Researcher: The target is riboflavin synthase from Pseudomonadota: MFTGIIIDIGEIRKITKKDEDILLSIYSSNIKEFTHGMSISCSGVCLTVINFKKNGKGYTFDVYVSKETLSKTNLGNLTEGDFINLEKSLSLGDEMSGHIVQGHIDGIVRVKNIESIGESKKFCFALDGDLMKFIAPKGSVSLDGTSLTVNNVTHSQFEINFIPFTLDHTTWKYRNVGDSVNLEVDILARYVLKSNG

The starting antibody Fv, numbered sequentially along each chain, is: VH: QVHLQQSGAELLRPGTSVKMSCKASGYTLSRYKMGWTKQRPGHGLEWIGDINPSRGIINYNEKFKGKATLTADKSSSTAYMQFSSLTSEDSAIYYCARGPKGTSLSPFFEYWGQGTSVTVSS VL: DIILTQDELSNPVTSGESVSISCRSSKSVDDSDPYSDFNWFLQRPGQSPQLLIYLISHRASGVSDRFSGSGSGTDFTLEISRVKAEDVGVYYCQQTDNRTETFGGGTKLEIK

How does it sit?

Modeller: All structures and binding effects here are computed, not measured. Heavy CDR-H1 and CDR-H2 meet target G76 to G81, with heavy K74 salt-bridging target E80. CDR-H3 reaches target N77, I108 and G178 to S180. The light chain covers target R110, K112 and V177.

Researcher: What happens to binding in the first round, with heavy G102S + L105D?

Modeller: It likely drops sharply. Heavy G102's backbone hydrogen-bonds to target N77, and heavy L105 rests against target N77, I108 and S180. The variant cannot be placed reliably. Burying aspartate in a leucine's place may be costly, but either replacement could be responsible.

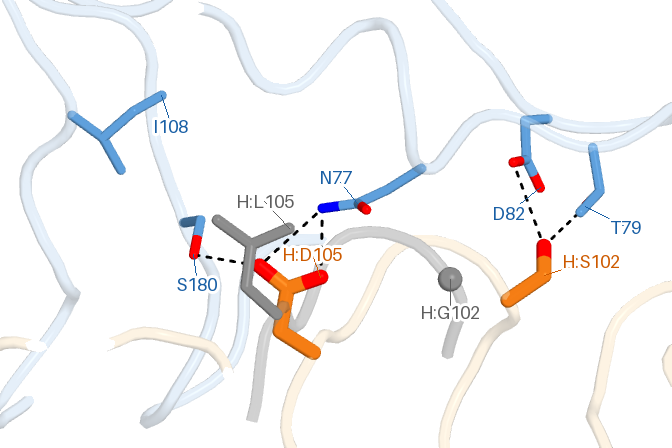
Heavy G102S + L105D near target N77, I108 and S180, with old side chains gray, new ones orange and target residues blue. Only one of the repeated predictions is pictured each time, with dashes for its possible hydrogen bonds; the discussion ignores those that don't recur across predictions.

Researcher: Is heavy G102T + light D31G harmful or helpful?

Modeller: Very harmful, apparently, with no dependable pose predicted. Glycine cannot make light D31's salt bridge to target K112, and branched threonine may strain the heavy-chain backbone that meets target N77.

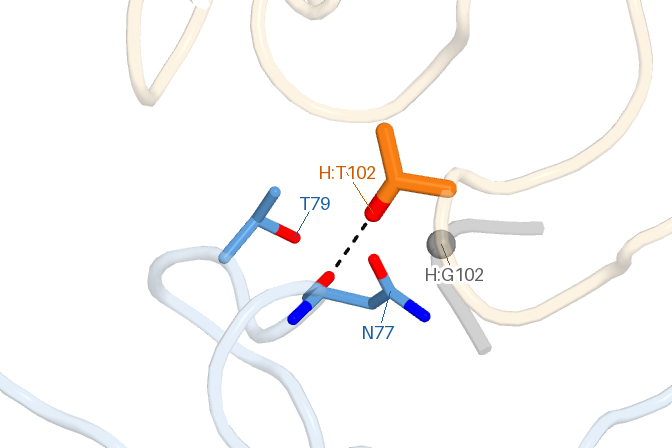
Heavy G102T near target N77 and T79.

Researcher: Does heavy T103F + light Y54F help or hurt?

Modeller: It is predicted to help, and this becomes the parent. Heavy 103 trades a hydrogen bond to target D179 for contact with target N74, L78, D82 and R175, keeping its backbone pairing with target S180. Heavy L105 leaves target N77 and I108 but gains a backbone bond to target G178. Light 54 loosens against target V177. The larger surface of heavy F103 plausibly explains the gain, though neither replacement is isolated.

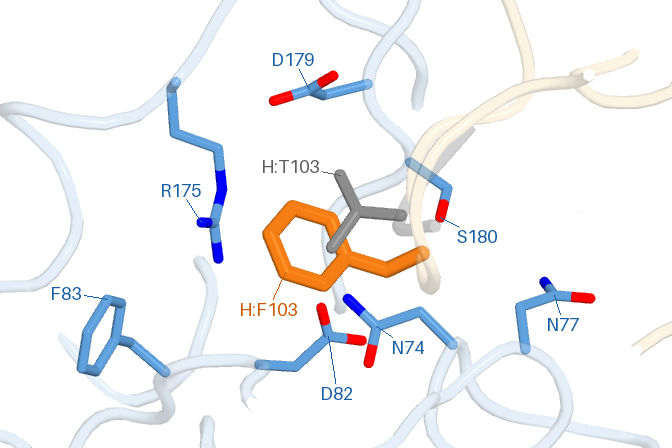
Heavy T103F among target N74, D82, R175, D179 and S180.

Researcher: How would you classify heavy S104L + light S36I for affinity?

Modeller: Strongly detrimental, by prediction. In the parent, heavy S104 hydrogen-bonds to target D179, and light S36's backbone to target R110. The variant has no trustworthy placement, perhaps because bulky hydrophobic groups crowd these polar sites.

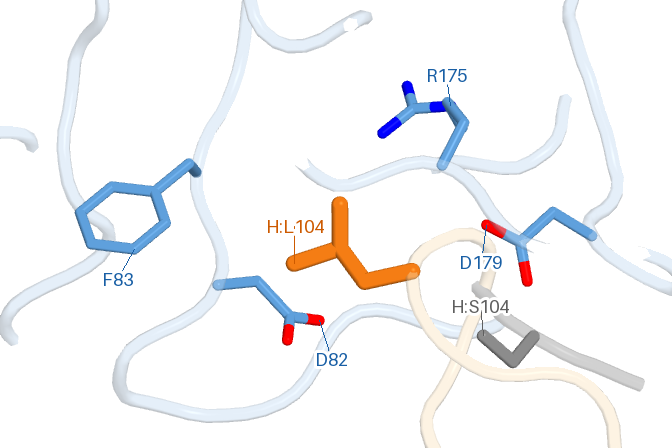
Heavy S104L near target R175 and D179, overlaid on the parent's pose.

Researcher: Does heavy S106R + light F54L damage the interface?

Modeller: Yes, binding likely suffers badly, and the pose is unresolved. Heavy S106 only grazes target R110, V177 and G178, while light F54 brushes target V177. A new arginine might repel target R110, but the leucine could also matter.

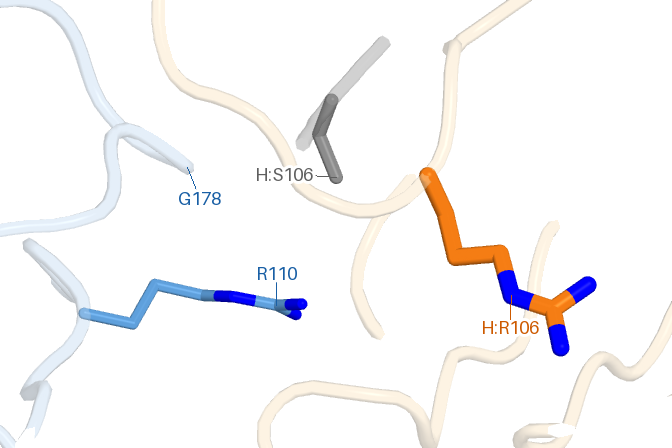
Heavy S106R near target R110 and G178, overlaid on the parent's pose.

Researcher: Does heavy S104D + light L55W improve complementarity?

Modeller: No, predicted binding worsens greatly, with no convincing fit. Aspartate puts negative charge where heavy S104 bonds to target D179. Tryptophan may be too large where light L55 lies against target R110 and V177.

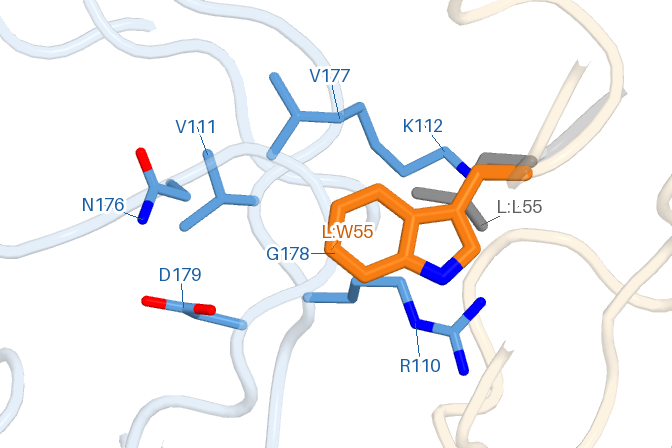
Light L55W near target R110 and V177, overlaid on the parent's pose.

Researcher: What happens with light F54W alone?

Modeller: Binding likely falls steeply. Tryptophan presses on target V177 more than phenylalanine does, while light L55 loses its contact there. That exchange hardly explains so large a drop.

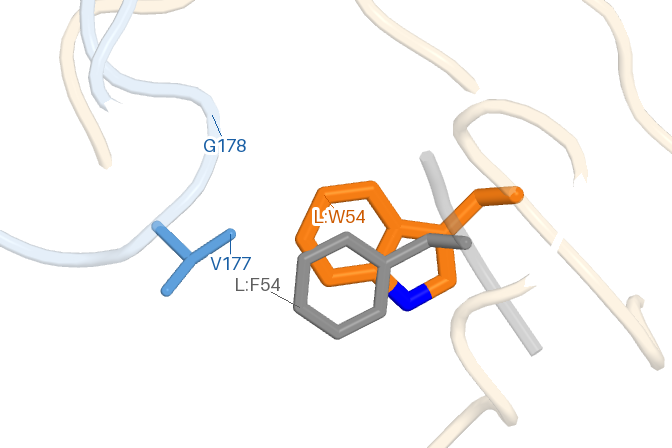
Light F54W beside target V177 and G178.

Researcher: Is light D31P harmful or helpful?

Modeller: Harmful, apparently. The salt bridge to target K112 gives way to a faint touch on target A126, and heavy L105 loses its backbone bond to target G178. This suggests the aspartate's charge is useful, although proline also restricts the loop.

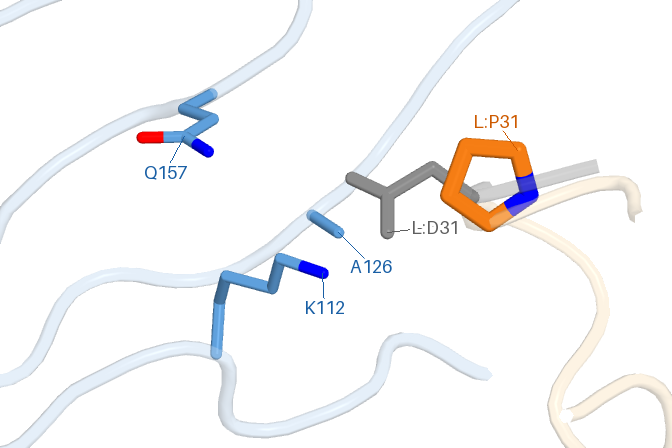
Light D31P near target K112, A126 and Q157.

Researcher: Does heavy S104R + light D31A help or hurt?

Modeller: It is expected to hurt considerably. Despite its opposite charge, the arginine merely skims target D179, losing serine's hydrogen bond. Alanine forfeits the salt bridge to target K112. Heavy L105's bond to target G178 also goes, though light D33's backbone gains one to target R110.

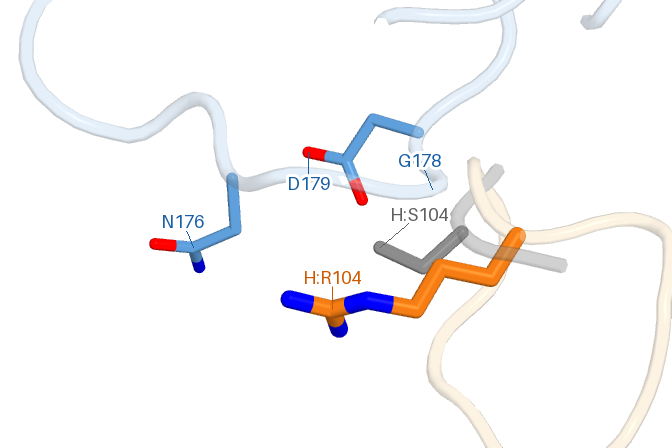
Heavy S104R near target N176, G178 and D179.

Researcher: Is light R99Q enhancing, neutral or detrimental?

Modeller: Detrimental, in the model. Light R99 in CDR-L3 hydrogen-bonds to target N77, whereas glutamine makes no lasting contact, probably lacking the reach. Heavy S106 gains a bond to target R110, but heavy L105 loses its bond to target G178.

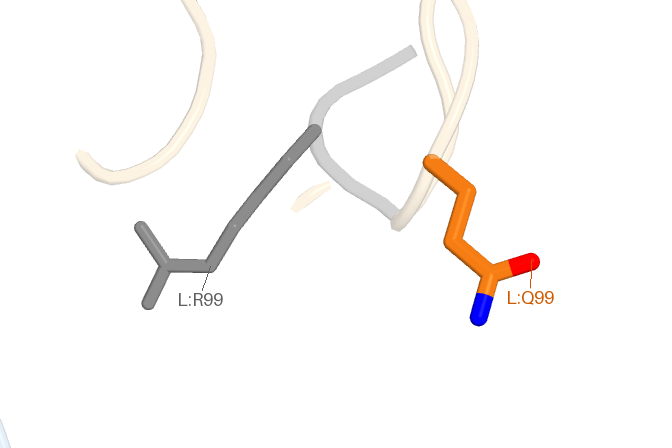
Light R99Q, with the parent overlaid on the new pose and no target residue close enough to draw.

Researcher: Does heavy R55Q damage the interface?

Modeller: No, it likely benefits binding, and is carried into the new parent. Both side chains lie against target I15. Arginine bonds to the backbone of target G76, while glutamine bonds to that of target L75 and L78. Heavy N52 also gains a bond to the target L78 backbone. A shorter, neutral amide seems well matched to these exposed backbone groups.

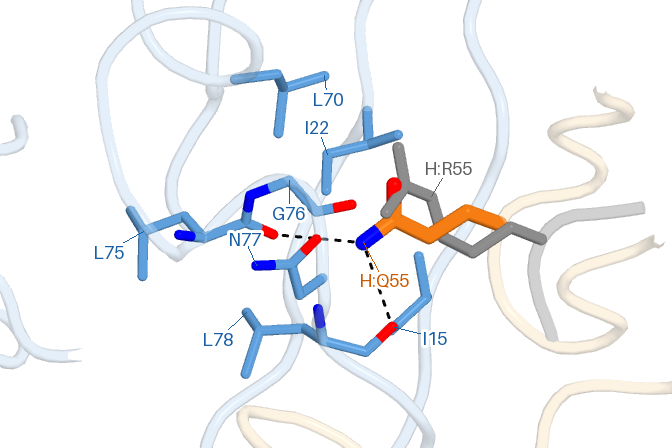
Heavy R55Q among target I15, L75, G76 and L78.

Researcher: Does heavy S54E improve complementarity?

Modeller: No, modelled binding worsens sharply. Heavy S54 touches target T79 and bonds to the backbone of target E80. Glutamate adds contact with target I15 but loses that bond and brings like charge close to target E80. Bonds from heavy R31 to target T79 and heavy N52 to target L78 disappear too.

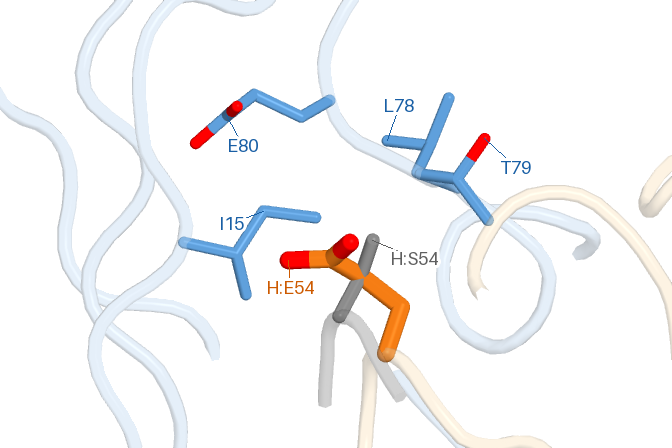
Heavy S54E near target I15, T79 and E80.

Researcher: What happens to binding with heavy S30T?

Modeller: It likely stays put, so the parent stands. Both residues hydrogen-bond to target E80, and the extra methyl seems immaterial.

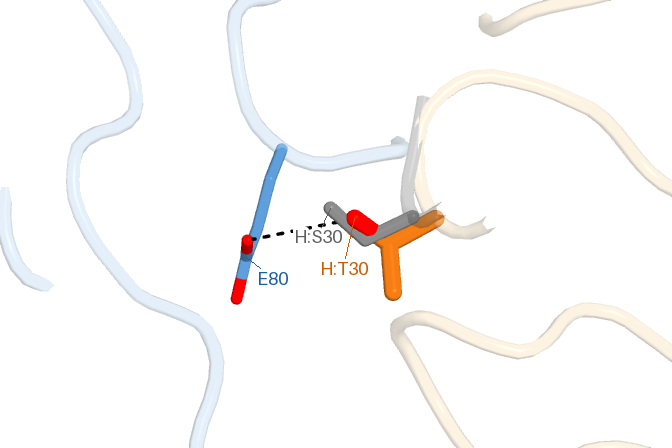
Heavy S30T beside target E80.

Researcher: Is heavy Q55Y + F103T harmful or helpful?

Modeller: Harmful, apparently. Tyrosine touches target I15 and I22 and bonds to the target G76 backbone, giving up glutamine's bonds to target L75 and L78. Threonine loses phenylalanine's contact with target N74 and R175 and its backbone pairing with target S180. Either loss could explain the decline.

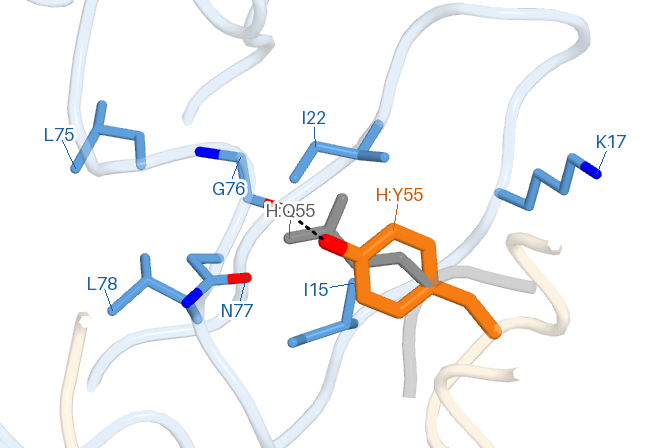
Heavy Q55Y near target I15, I22, G76 and L78.

Researcher: Does heavy S54N help or hurt?

Modeller: It is predicted to hurt badly. Asparagine contacts target T79 and E80 but lacks serine's backbone bond. Neighbouring bonds to target L75, L78 and T79 go as well. Since neutral asparagine and charged glutamate both fare poorly, size probably matters here.

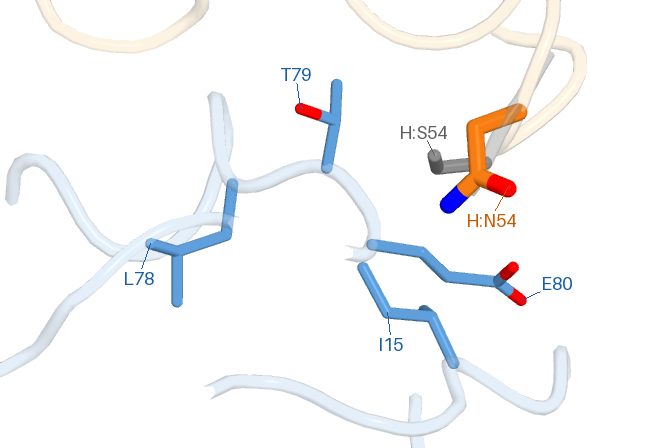
Heavy S54N near target L78, T79 and E80.

Researcher: How would you classify heavy K33P + Q55L?

Modeller: Detrimental to predicted affinity. Proline loses lysine's glancing contact with target N77. Leucine nestles against target I15, I22, G76 and N77, but cannot make glutamine's hydrogen bonds, and heavy N52's bond to target L78 vanishes. Hydrophobic contact may be a poor substitute, though proline could share the blame.

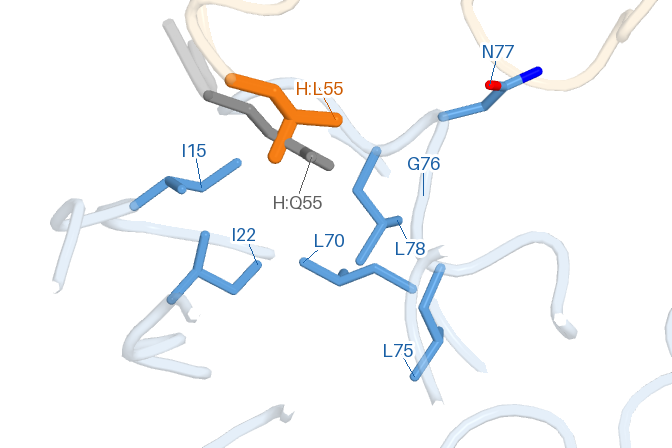
Heavy Q55L among target I15, I22, G76 and N77.

Researcher: Which design is best overall?

Modeller: The one carrying heavy R55Q + heavy T103F + light Y54F. It is predicted to bind far better than the start, with moderate confidence in its interface. Its sequence is: VH: QVHLQQSGAELLRPGTSVKMSCKASGYTLSRYKMGWTKQRPGHGLEWIGDINPSQGIINYNEKFKGKATLTADKSSSTAYMQFSSLTSEDSAIYYCARGPKGFSLSPFFEYWGQGTSVTVSS VL: DIILTQDELSNPVTSGESVSISCRSSKSVDDSDPYSDFNWFLQRPGQSPQLLIFLISHRASGVSDRFSGSGSGTDFTLEISRVKAEDVGVYYCQQTDNRTETFGGGTKLEIK

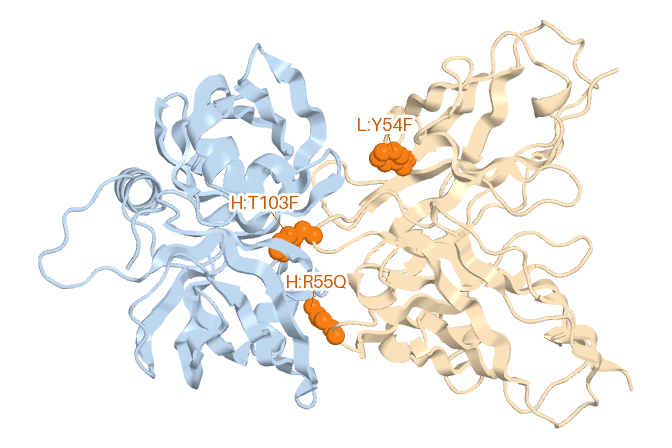
The final complex, with the target pale blue, the binder pale orange and changed side chains as orange spheres.

Researcher: What does this target want from a binder?

Modeller: The predictions favor precise hydrogen bonding along target L75 to E80: glutamine at heavy 55, asparagine at heavy 52, a small serine at heavy 54, and serine or threonine at heavy 30. They favor the reach of light R99 toward target N77, and light D31's negative charge opposite target K112.

From combined replacements, they more tentatively favor phenylalanine at heavy 103 against target N74 and R175, with heavy G102, S104 and L105 retained around it. Small light S36 and moderately sized light L55 seem to suit the surface at target R110 and V177.

They argue against enlarging heavy 54, especially with an acid beside target E80, against tryptophan at light 54, and against trading established polar contacts for bulk.